Biochemist: The target is a NUDIX hydrolase: MVLDETRCQLLLVAHRKAGLWLPTGGHVEPLEDPWDTVARECREELRIEAVPSTVSGTRPLFLTVTRTRGHGQHTDVSLWFVLRAPVDAVTSYDDEEFTAVTWLSPRQILDTPGDTLDPHMHRFTRKLGACLGEL

The starting minibinder is: SNEPYLVLPMKGVSLKELKKFLKMIKSLQDEHSEKGKQEVIKVFSKQTGISEKKIEEELKKLN

Structural biologist: All the structures and binding effects here come from computation rather than measurement.

Biochemist: What does P4S do to the binder?

Structural biologist: Predicted affinity is about the same. Like proline, serine in this loop rests against target Leu22 and Pro23. It adds a hydrogen bond to target Asp118, without evident benefit, so Pro4 stays.

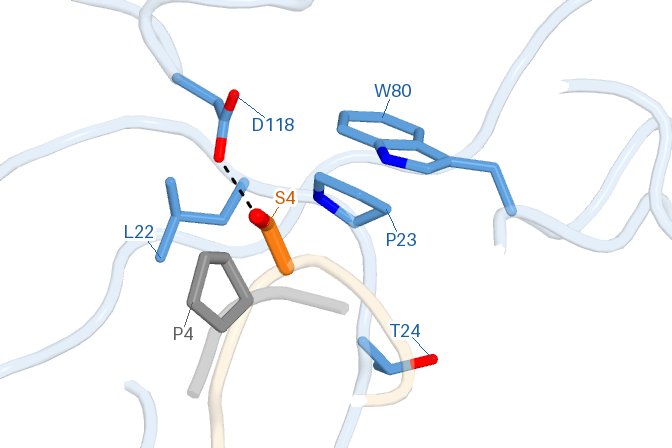
P4S near target Leu22, Pro23 and Asp118, with the old side chain gray, the new one orange and target residues blue. Here and below, any dashes link polar atoms that lie close in one sampled model; a bond that most other predictions lack is treated as absent in the text.

Biochemist: And Y5F, next door?

Structural biologist: Predicted affinity hardly changes. Tyr5 hydrogen-bonds to target Gly26 and Thr66 and lies against Ser78, Trp80 and Asp118. Phenylalanine, lacking the hydroxyl, trades these for contact with target Phe81, which may compensate. Tyrosine is retained.

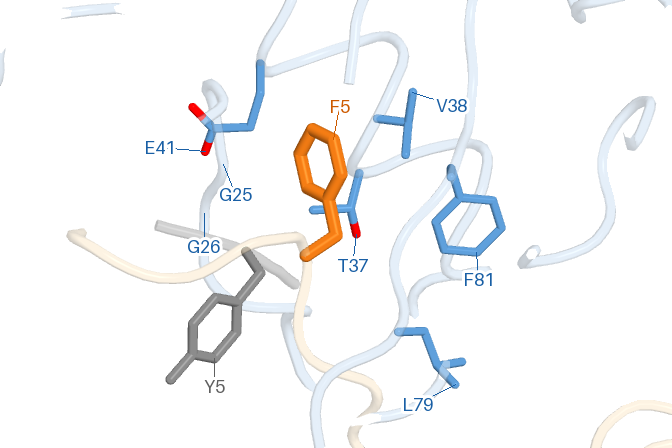
Y5F with target Gly26, Leu79 and Phe81.

Biochemist: What about L28M, in the first helix?

Structural biologist: Predicted affinity decreases. Leu28 nestles against target Pro60, Leu61, Phe62 and Leu63. The mutant cannot be placed reliably, so I can only infer that branched leucine fits this hydrophobic patch better than flexible methionine.

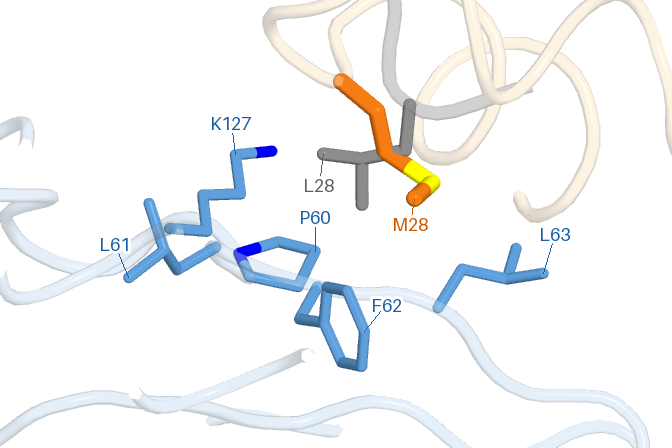
L28M laid onto the parent's pose, beside target Pro60 through Leu63.

Biochemist: How does I25M fare?

Structural biologist: It also decreases predicted affinity. Ile25, a helical turn from Leu28, touches target Leu63. Its branched shape may matter, though the mutant's binding position is too uncertain to tell.

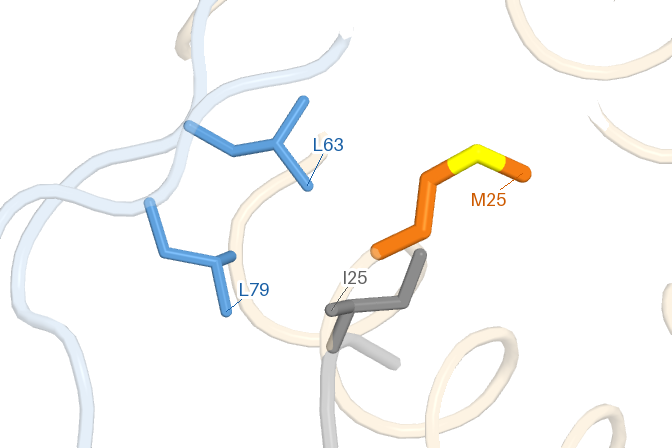
I25M with target Leu63 and Leu79.

Biochemist: What happens with S27N?

Structural biologist: Predicted affinity holds steady. Neither side chain at this helix position makes lasting contact with the target, which probably explains the tolerance. The starting design remains the parent sequence.

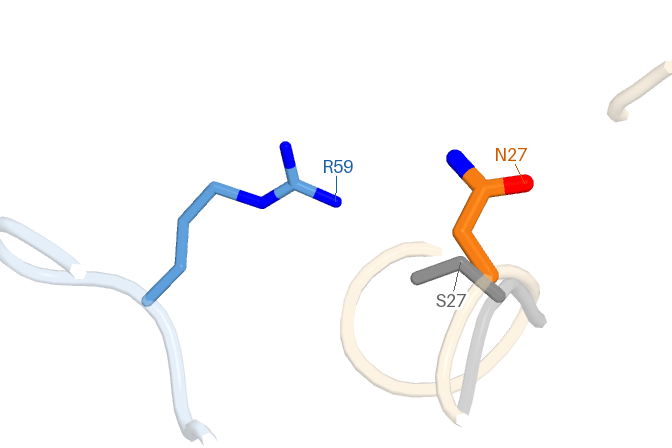
S27N with target Arg59.

Biochemist: And H32L?

Structural biologist: Predicted affinity increases. His32, in the loop after the first helix, only grazes target Leu63 and Arg123, whereas leucine settles against Leu63, Thr64 and Val65. A nonpolar side chain plausibly extends the hydrophobic contact around binder Leu28. Binder Met24 also gains contact with target Leu79, and binder Glu31 with target Phe62 and Arg123. This mutant becomes the parent sequence.

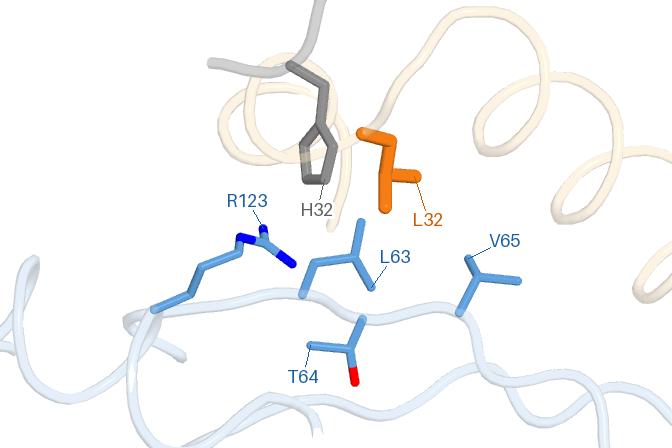
H32L with target Leu63, Thr64, Val65 and Arg123.

Biochemist: What does Y5H do on that background?

Structural biologist: It leaves predicted affinity about level. Histidine keeps the backbone hydrogen bond to target Gly26, adds hydrogen bonds to Ser78 and Asp118, and touches Trp80, while binder Pro9 loses target Glu29. The extra polar contacts bring no clear advantage, and Tyr5 stays.

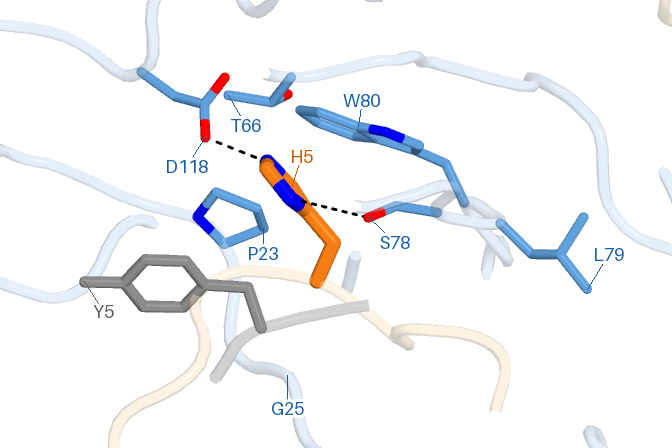
Y5H with target Ser78, Trp80 and Asp118.

Biochemist: How about N2S together with E31K?

Structural biologist: Predicted affinity decreases sharply, and the mutant has no dependable placement. Loop residue Asn2 merely brushes target His15 and Lys17, but Glu31, on the first helix, forms salt bridges with target Arg123 and Lys127. Putting a positive charge beside those is the likelier problem, although the swaps are not separated.

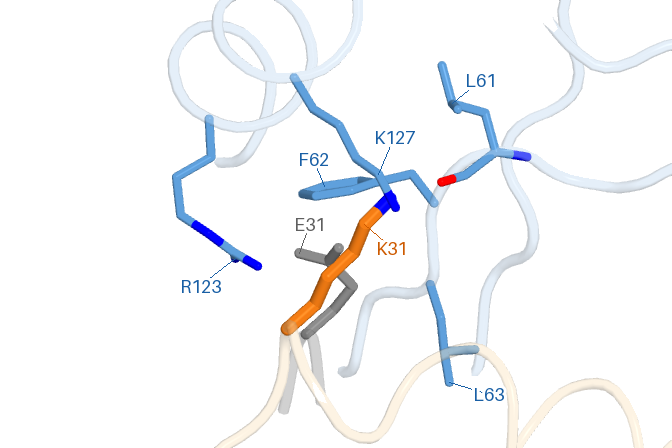
E31K laid onto the parent's pose, near target Arg123 and Lys127.

Biochemist: And S1Q with E3N?

Structural biologist: There is little change in predicted affinity. In the binder's opening loop, Gln1 skims target His27, where serine has no stable contact. Asn3 lies against that histidine and removes a negative charge near target Asp76. Easing that repulsion seems to count for little, and neither swap is kept.

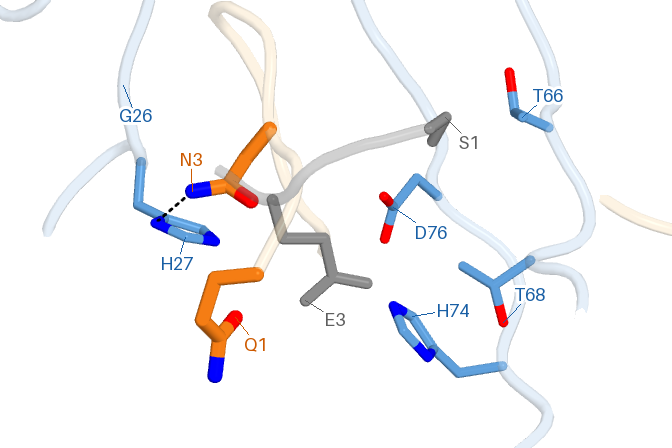
S1Q and E3N with target His27 and Asp76.

Biochemist: What comes of V7K?

Structural biologist: Predicted affinity stays roughly where it was. Val7, in the binder's strand, makes backbone hydrogen bonds with target Gly26 and Val28 and touches His27 and Asp76. Lysine gains a salt bridge to Asp76 but gives up the Val28 bond and His27 contact. Gains and losses may cancel, and valine remains.

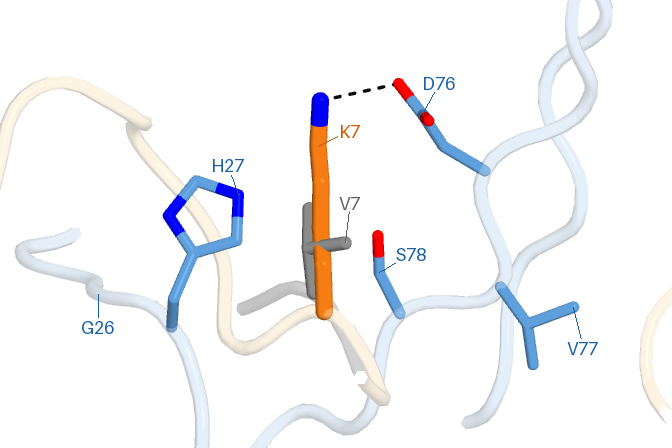
V7K with target Gly26, His27 and Asp76.

Biochemist: What about K11G plus L32F?

Structural biologist: The pair greatly decreases predicted affinity, leaving no trustworthy bound arrangement. Lys11 hardly reaches target Pro30, while Leu32 sits on target Leu63, Thr64 and Val65. Phenylalanine may be too bulky there, or glycine may loosen its own loop; either could be responsible.

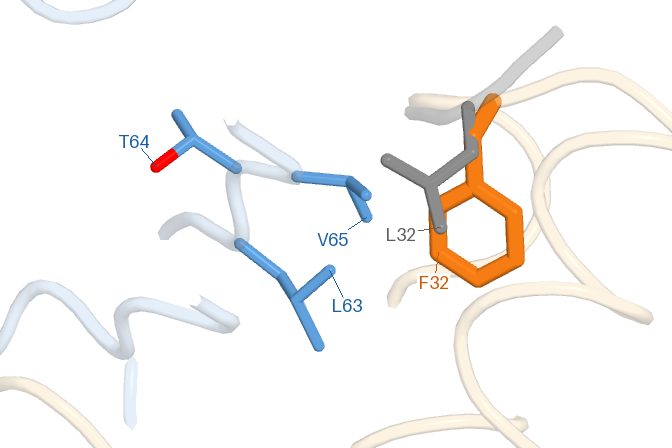
L32F with target Leu63, Thr64 and Val65.

Biochemist: And P9N?

Structural biologist: This swap increases predicted affinity. Just beyond the binder's strand, Pro9 touches target Val28 and Glu29, whereas asparagine contacts Pro30. Unlike proline, asparagine has a backbone NH to donate, which might help extend the strand pairing. Asn9 joins Leu32 in the parent sequence.

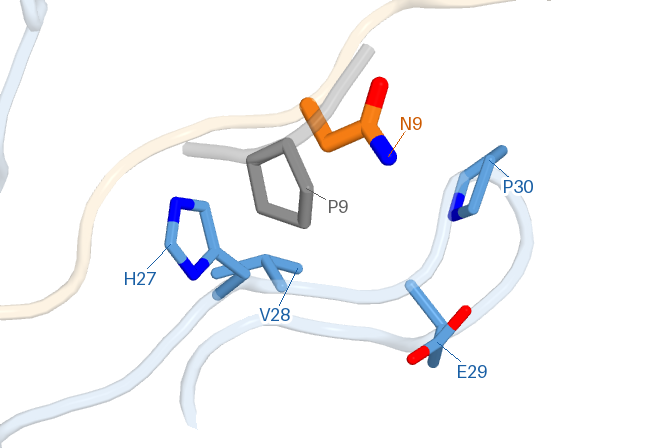
P9N with target Val28, Glu29 and Pro30.

Biochemist: What does F44Y do in the second helix?

Structural biologist: Predicted affinity decreases. Both rings lean on target Val77, so the contacts do not explain it. The added hydroxyl may be awkward in nonpolar surroundings.

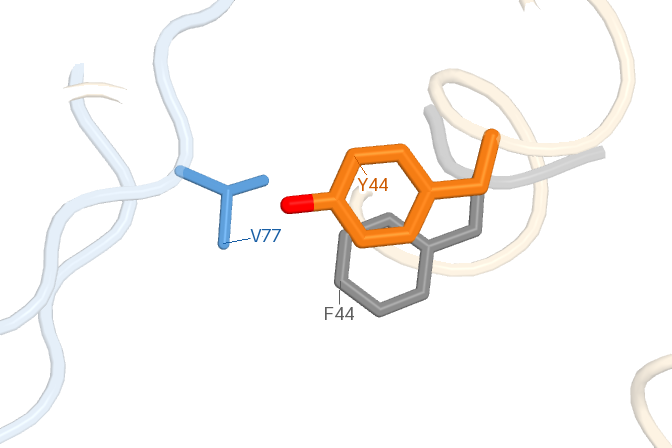
F44Y with target Val77.

Biochemist: How do V7Y and K23E fare together?

Structural biologist: They decrease predicted affinity. Tyr7 preserves valine's backbone bonds and its contacts with target His27 and Asp76. On the first helix, Glu23 just reaches target Arg59, where lysine has no persistent contact. Nothing there accounts for the decline or singles out either swap.

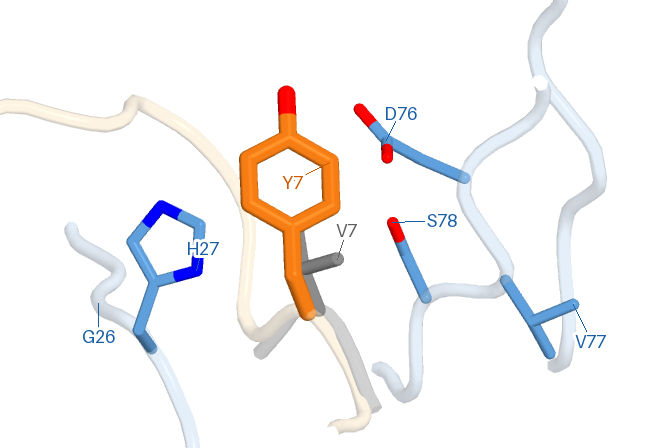
V7Y with target Gly26, His27 and Asp76.

Biochemist: What about P4S, now that the parent sequence has Asn9 and Leu32?

Structural biologist: Again, predicted affinity is essentially unchanged. Serine keeps the contact with target Leu22 and adds the hydrogen bond to Asp118, perhaps only replacing bonds to water. Pro4 stays.

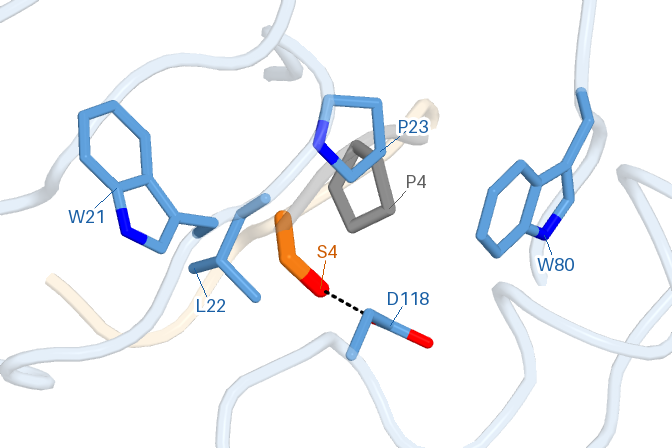
P4S with target Leu22 and Asp118.

Biochemist: And F21R with Q29I?

Structural biologist: Predicted affinity increases. Both positions are on the first helix. Phe21 rests on target Pro34, whereas arginine hydrogen-bonds to the target backbone at Glu29, Pro30 and Glu32. Its positive, hydrogen-donating tip should suit that acidic loop. Residue 29 only grazes target Leu63 either way, and binder Ile25 gains contact with target Leu79. Arginine looks the likelier contributor, but no mutant isolates it. Both swaps enter the parent sequence.

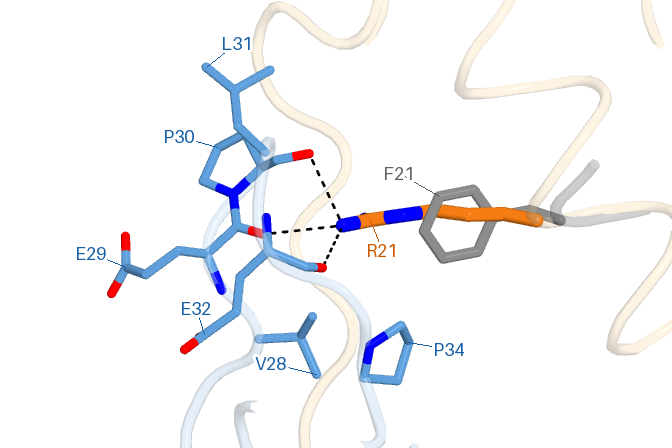
F21R with target Glu29, Pro30, Glu32 and Pro34.

Biochemist: What happens with L28W and V40W?

Structural biologist: Predicted affinity decreases steeply. Trp28 keeps target Pro60 but exchanges Leu61, Phe62 and Leu63 for Pro34 and Leu79. On the second helix, Trp40 touches target Val77 as valine does. Binder Met24 and Ile25 lose target Pro60 and Leu63, respectively, suggesting that the added bulk displaces the first helix. Either tryptophan could contribute.

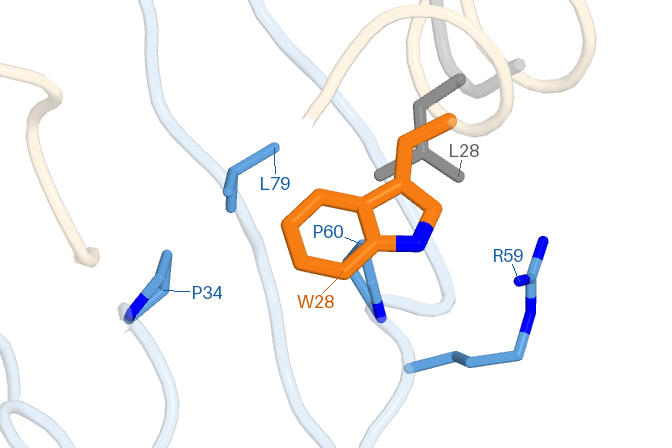
L28W with the old binder laid onto the new pose, near target Pro34, Pro60 and Leu79.

Biochemist: Which design is best overall?

Structural biologist: The one carrying P9N, F21R, Q29I and H32L, with predicted affinity far above the start: SNEPYLVLNMKGVSLKELKKRLKMIKSLIDELSEKGKQEVIKVFSKQTGISEKKIEEELKKLN

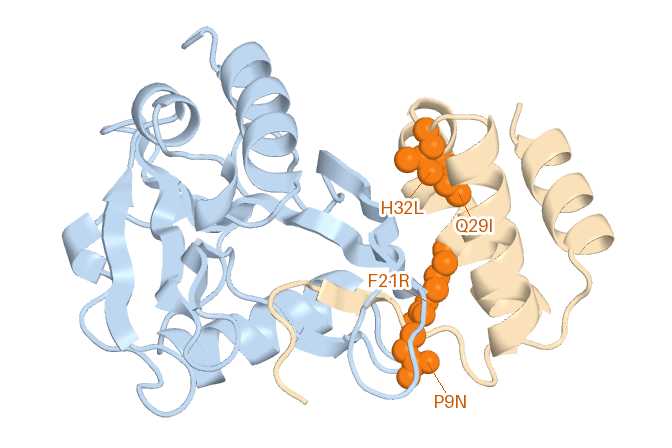
The final complex, with the target pale blue, the binder pale orange and side chains that differ from the start as orange spheres.

Biochemist: So what does this target want from a binder?

Structural biologist: The predictions favor an extended segment, binder residues 5 to 9, whose backbone pairs with target Gly26, Val28, Val77 and Leu79. Binder Leu6 and Leu8 supply hydrophobic packing, and asparagine is preferred to proline at 9, where the final model shows a backbone bond to target Val28.

They also favor moderately sized aliphatic side chains, binder Ile25, Leu28 and Leu32, against the target stretch from Pro60 to Leu63, and binder Phe44 against target Val77. Around these, binder Glu31 pairs with target Lys127, while binder Arg21, favored together with Ile29, donates hydrogen bonds to the target's acidic loop.

The predictions argue against methionine at binder positions 25 or 28 and tyrosine at 44. Paired swaps also caution, less conclusively, against aromatic bulk at 7, 28, 32 or 40 and a positive charge at 31. Extra polar contacts from positions 4, 5 and 7 bring no clear predicted gain.